The starting design was a minibinder of 63 residues, with three strands followed by a set of helices, and it found no convincing way to sit on its target, a DUF4399 domain-containing protein from Pseudomonadota. All structures and binding outcomes here were computer predictions, not measurements.

The target: MPLALRPPFTLALVVFGCLAASTQGATDTNPPPAILPLASEVAPRIIAYPPLAEPLARGVVIIQYRTEHARIMPVFGKEAGEVSPRLGHLHVTVDDWKGTWAHTSEDPIILVGLVPGPHRILLEVADPTHKILTSTTVNFVVPATKPADAPHMDEGHAVKP

The starting binder: MERRFKVVGNSIILEGDGKSRMLQSPKLIELYTPEELKKMSEEELIEVAREVLTEEQFRVFMS

Computed backbone of the complex, before any changes:
Amino acid sequence: MPLALRPPFTLALVVFGCLAASTQGATDTNPPPAILPLASEVAPRIIAYPPLAEPLARGVVIIQYRTEHARIMPVFGKEAGEVSPRLGHLHVTVDDWKGTWAHTSEDPIILVGLVPGPHRILLEVADPTHKILTSTTVNFVVPATKPADAPHMDEGHAVKP
Amino acid sequence: MERRFKVVGNSIILEGDGKSRMLQSPKLIELYTPEELKKMSEEELIEVAREVLTEEQFRVFMS
């Protein structure tokens, strides 16, 4: 039974929102709802897209994303955590590296200099007190680069001002 | 918006204008320890980025 040469890489392709069968009335043609307690807001979602292919071929990883039911802003603290509609930010972790950084805008996540090979980016939606609400993972492969584009001749040893 | 450099492990992160860009390169890992990077000034970190990135990667990182 050793047919593992082609493990299904993207097996969990959520093409069907079988769970979203009752989305009637999801489009808001009405005025915005009144501010609601956070407990009655829909749980946050994050949707991340594969890195843009052309930049990736050149070693530049650009990951677009969006969130639902969490507004991504650089606002923190206990009182911000009680605001509705919900505020939040992302925690971004690369592979199994130690350390996570905050991404506080809706702009794409941009990574440069990653080594060739497979990588995994964990994107976590956090509330303003850094509690993790939901997450997603973006998997991709940085292609092996042929250094047709040699590093620039800026030989001034990078640590000099 | 004020830009800000952070060092997280062997990664250099530049934040500013609502954007966040991370640099990690095999060359960076070979040249510097995290402790060395954490001691560097902004100007030093920029020159490290220039040393380890291609011109295009550097423009993207600094944009």

Each trial made replacements in the best binder so far, which we will call the template.

## Trial 1: Positions 20 and 51

Our model suggested that Ser20Asp and Glu51Val left recognition of the target about the same. One added a charge to the third strand and the other removed one from the third helix, but the binder still had no reliable placement. The starting design remained the template.

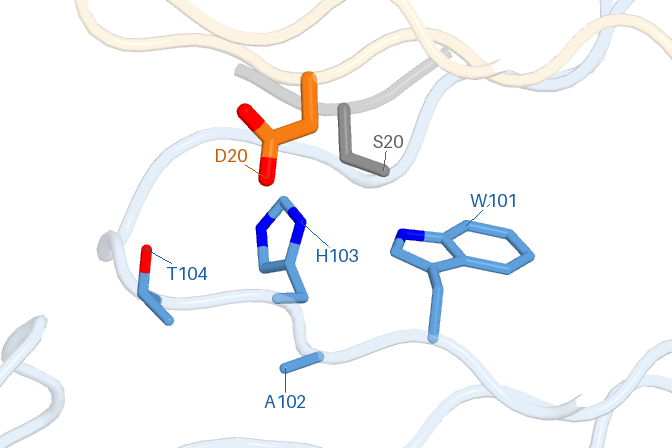
Ser20Asp near target Trp101 and His103, with the old side chain gray, the new one orange and target residues blue. These views use one predicted model apiece and draw its polar contacts as dashes; the text follows the consensus of the predictions, so the two can differ.

## Trial 2: Positions 4, 12 and 29

In the presence of Arg4Lys, Ile12Leu and Ile29Asn, predicted binding appeared enhanced. The binder now settled onto the target, yet none of the new side chains touched it consistently, so the contacts did not explain the gain. All three were carried forward.

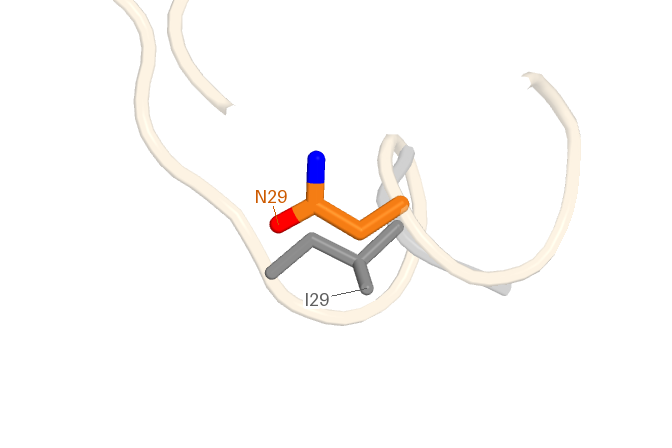
Ile29Asn, with the old binder laid onto the new pose and no target residue close enough to draw.

## Trial 3: Position 24

As a result of Gln24Ile, predicted affinity was gained. In the third strand, the glutamine had rested against target Val94 and Trp97, with a backbone hydrogen bond to Val112. Isoleucine kept these and added both packing and a backbone hydrogen bond with target Leu114. A nonpolar side chain probably suited this greasy patch better than an amide, and it joined the template.

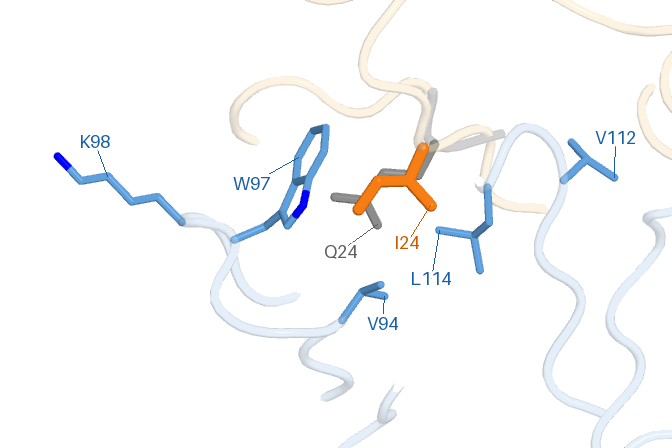
Gln24Ile among target Val94, Trp97, Val112 and Leu114.

## Trial 4: Positions 23 and 43

Our model suggested that Leu23Val and Glu43Met severely hindered recognition. Binder Leu23 had leaned on target Val112, while Glu43 had no lasting contact. The variant lost its defined placement and was dropped. Valine may have been too short, though the methionine could also have been responsible.

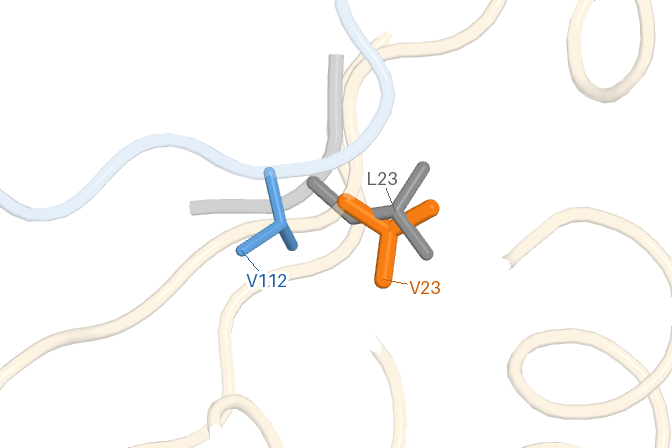
Leu23Val beside target Val112.

## Trial 5: Position 14

With Leu14Phe, predicted binding appeared greatly diminished. This second-strand leucine had no regular contact with the target, so the contacts could not explain why the binder no longer docked reliably. Perhaps the ring disturbed this template's own packing. Leucine stayed.

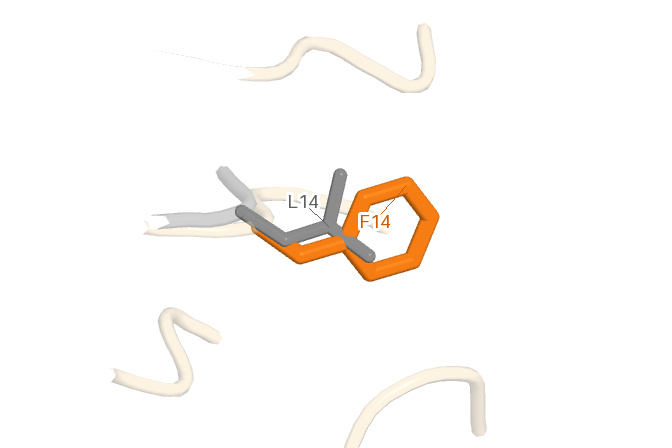
Leu14Phe, with no target residue near enough to show.

## Trial 6: Position 50

As a result of Arg50Leu, much predicted affinity was lost. The arginine, in the binder's third helix, had held no persistent contact, yet exchanging its charge for a hydrophobic group left no credible complex. The contacts offered no reason, and the template stood.

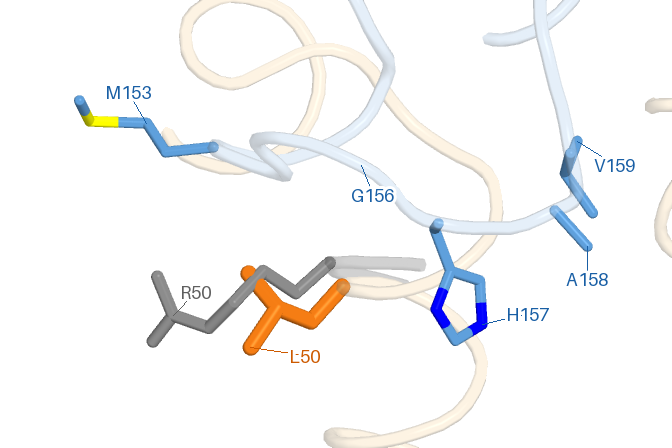
Arg50Leu near target Met153 and His157.

## Trial 7: Positions 46, 56 and 60

Our model suggested that Ile46Phe, Glu56Asn and Val60Glu badly hindered recognition. In the binder's last helix, Glu56 had formed a salt bridge with target Arg58, and Val60 had touched the target's own Val60; Ile46 had no stable contact. Removing an ion pair and charging a nonpolar contact were both plausible costs, but could not be separated. The variant had no dependable placement and was discarded.

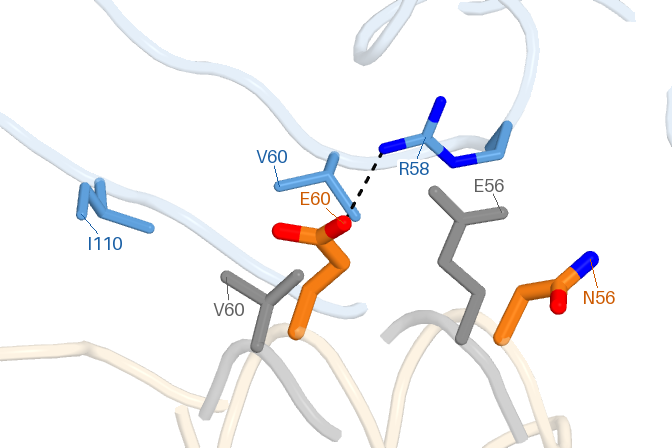
Val60Glu and Glu56Asn near target Arg58 and Val60.

## Trial 8: Position 24

In the presence of Ile24Leu, predicted binding appeared essentially unaffected. The binder shifted, but leucine met the same target residues, Val94, Trp97 and Leu114, and preserved the backbone hydrogen bonds. Hydrophobic character seemed to matter more here than branching. The template kept isoleucine.

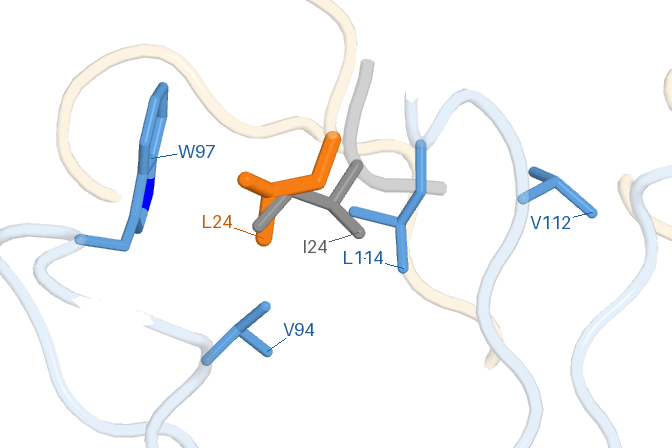
Ile24Leu among target Val94, Trp97, Val112 and Leu114.

## Trial 9: Positions 21 and 47

As a result of Arg21Tyr and Glu47Tyr, predicted affinity fell steeply. Binder Arg21 had lain against target Ile110, and Glu47 had only grazed target His157. With the aromatic rings in their place, the binder's position became uncertain. Either might have fitted poorly, and neither was kept.

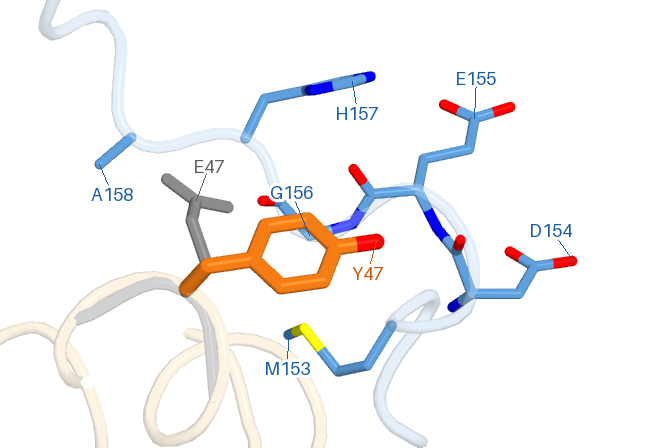
Glu47Tyr near target His157, with the variant laid onto the earlier design's pose.

## Trial 10: Positions 19 and 57

Our model suggested that Lys19Glu and Gln57Phe strongly hindered recognition. Binder Lys19 had brushed target Asp107, which a glutamate might repel. Binder Gln57 had touched target Gly59 and Val112 and hydrogen bonded to the Gly59 backbone, something a phenyl ring cannot do. Either could explain the loss of a clear binding position, and the template was unchanged.

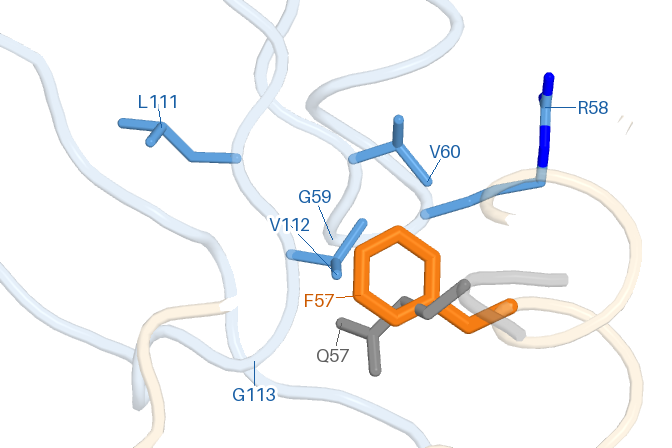
Gln57Phe near target Gly59 and Val112, with the variant laid onto the earlier design's pose.

## Trial 11: Positions 21 and 23

With Arg21Glu and Leu23Ile, predicted binding appeared sharply diminished. These third-strand residues had packed against target Ile110 and Val112, respectively, and the variant no longer docked convincingly. As in trial 4, a beta-branched residue at 23 accompanied a large loss, but again it did not come alone. Both replacements were set aside.

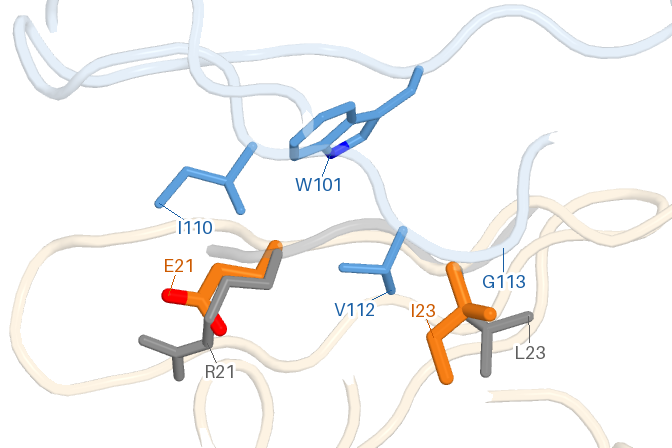
Arg21Glu and Leu23Ile near target Ile110 and Val112, with the variant laid onto the earlier design's pose.

## Trial 12: Positions 27 and 53

As a result of Lys27Arg and Leu53Ala, some predicted affinity was lost. Neither residue at 27 engaged the target, but the binder's loop residue Leu53 had covered target Val112, which alanine did not. The binder shifted, picking up packing on target Leu111 and elsewhere on Val112, while losing contacts with Gly113 and Val115 and the backbone bond to Leu114. Shortening the leucine was the likelier cause. The template stayed.

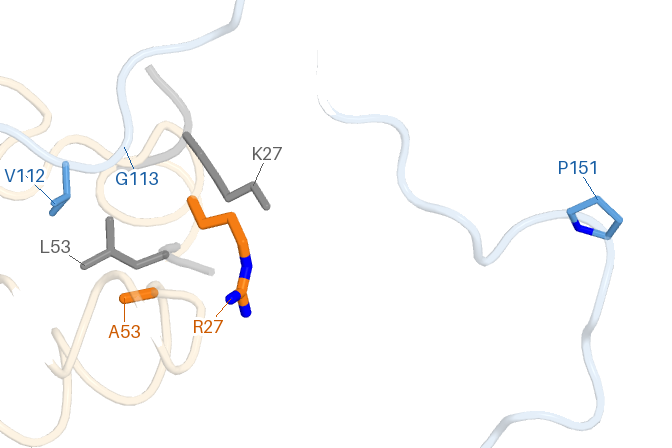
Leu53Ala and Lys27Arg, shown with target Val112 and Gly113.

## Trial 13: Positions 16 and 47

Our model suggested that Gly16Arg and Glu47Asp enhanced recognition. Binder position 16 had no sustained contact before or after, and the shorter acid at 47 gave up a faint touch on target His157. The contacts did not account for the improvement. Both replacements entered the template.

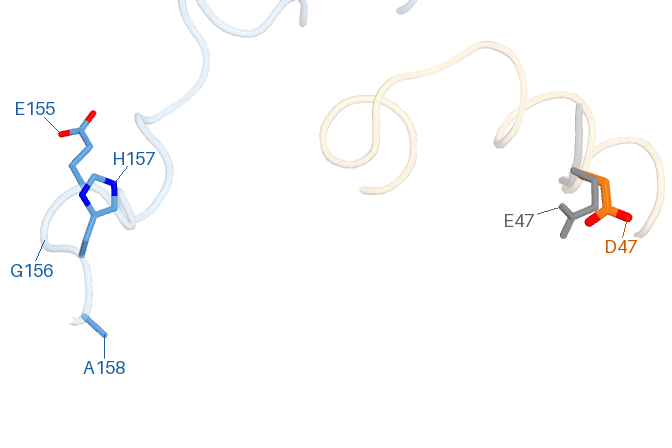
Glu47Asp near target Glu155 and His157.

## Trial 14: Position 23

In the presence of Leu23Glu, predicted binding appeared diminished. Leucine had packed against target Val112, whereas glutamate merely skimmed it. Binder Val60 picked up contact with that valine, but binder Ser20 lost target Trp101. A carboxylate was presumably a poor partner for this nonpolar surface, and leucine was retained.

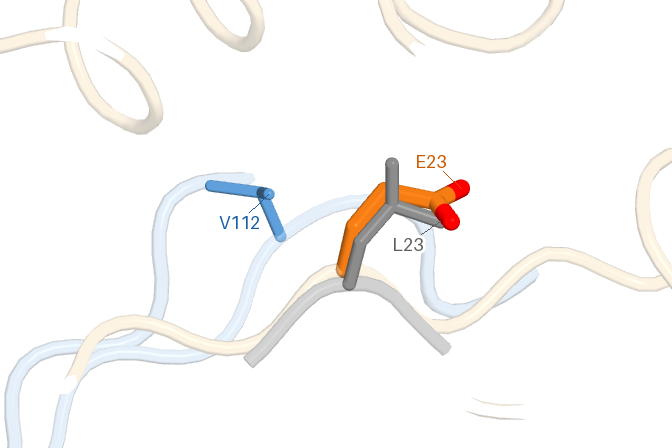
Leu23Glu beside target Val112.

## Trial 15: Positions 21 and 25

As a result of Arg21Leu and Ser25Ile, predicted affinity declined. Leucine still reached target Ile110, but isoleucine lost the contact that the loop serine had made with target Gly113. Binder Val8 also left target Trp101, and Ile24 lost its backbone bond to Leu114, although Gln57 gained a hydrogen bond to the target Arg58 backbone. Bulk at 25 may have pried the end of the strand away, but that replacement was not tested alone. Neither was adopted.

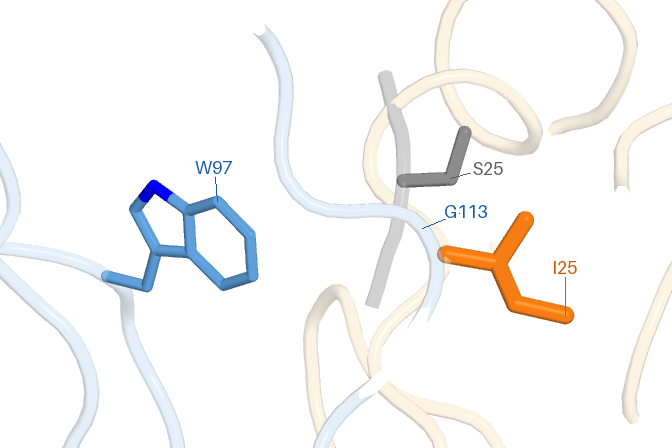
Ser25Ile near target Trp97 and Gly113.

## Trial 16: Positions 11 and 14

Our model suggested that Ser11Gly and Leu14Phe greatly enhanced recognition, and both were carried forward. Neither second-strand position held a contact before or after, but neighboring binder Asn10 gained a backbone hydrogen bond with target Lys98. Glycine may have let that loop adjust. Leu14Phe alone had been very damaging in trial 5, before Arg16 and Asp47 arrived, so its effect seemed to depend on its surroundings, and the credit could not be divided.

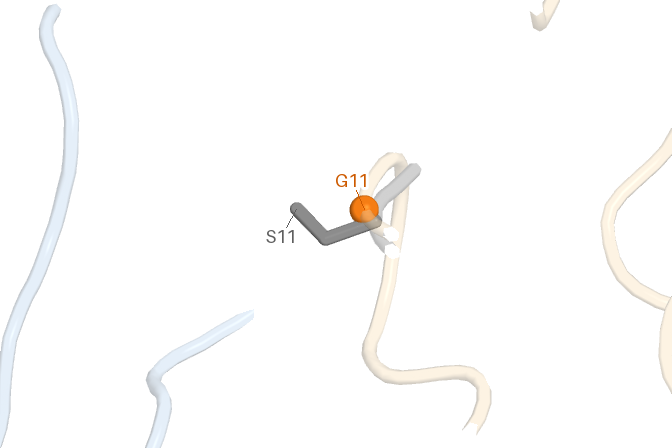
Ser11Gly, with no target residue close enough to appear.

## Trial 17: Positions 24 and 29

With Ile24Gln and Asn29Ile, predicted binding appeared diminished. Both restored starting residues. Glutamine kept the backbone bonds and the contact with target Val94, but no longer packed on Trp97 or Leu114, in keeping with the preference seen in trial 3. Binder Asn29, in the first helix, had by now come to rest on target Trp97, and isoleucine lost that contact too. The template was retained.

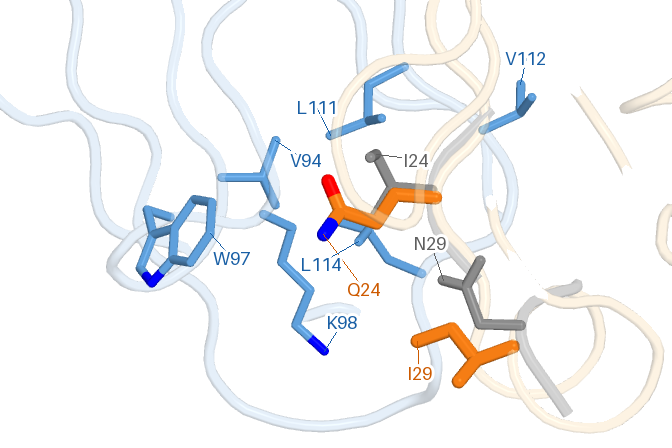
Ile24Gln and Asn29Ile near target Val94, Trp97 and Leu114.

## The design and its target

The best design came from trial 16, with a confidently modelled interface and far better predicted binding than the start. It carried Arg4Lys, Ser11Gly, Ile12Leu, Leu14Phe, Gly16Arg, Gln24Ile, Ile29Asn and Glu47Asp.

Its sequence: MERKFKVVGNGLIFERDGKSRMLISPKLNELYTPEELKKMSEEELIDVAREVLTEEQFRVFMS

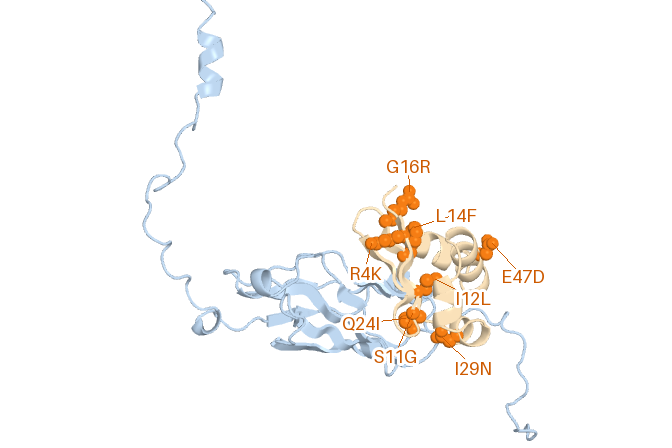
The whole final complex, with the target pale blue, the binder pale orange and side chains that differ from the start as orange spheres.

The predictions favored a binder strand paired with the target's backbone, through Met22 at target Ile110 and Val112, and through Ile24 at Val112 and Leu114. They favored nonpolar side chains along it: methionine at 22 sat against target Val94, Trp101 and Leu111, and isoleucine or leucine served at 24. Binder Leu23, Leu53 and Phe61 covered target Val112, while Val8 and Ile13 met Trp101, and Pro26 and Asn29 met Trp97.

Around that core, the favored design had polar partners: an acid at 56 for target Arg58, a hydrogen-bonding side chain at 57 for Gly59, and the backbone of Asn10 for Lys98.

The predictions argued most directly against glutamate at binder position 23, glutamine at 24 and, for reasons unclear, leucine at 50. Less certainly, because they came with other replacements, they disfavored beta-branching at 23, bulk at 25, a small residue at 53, charge at 60 and giving up Arg21. Positions away from the interface mattered too, and their effects depended, at least at 14, on the rest of the binder.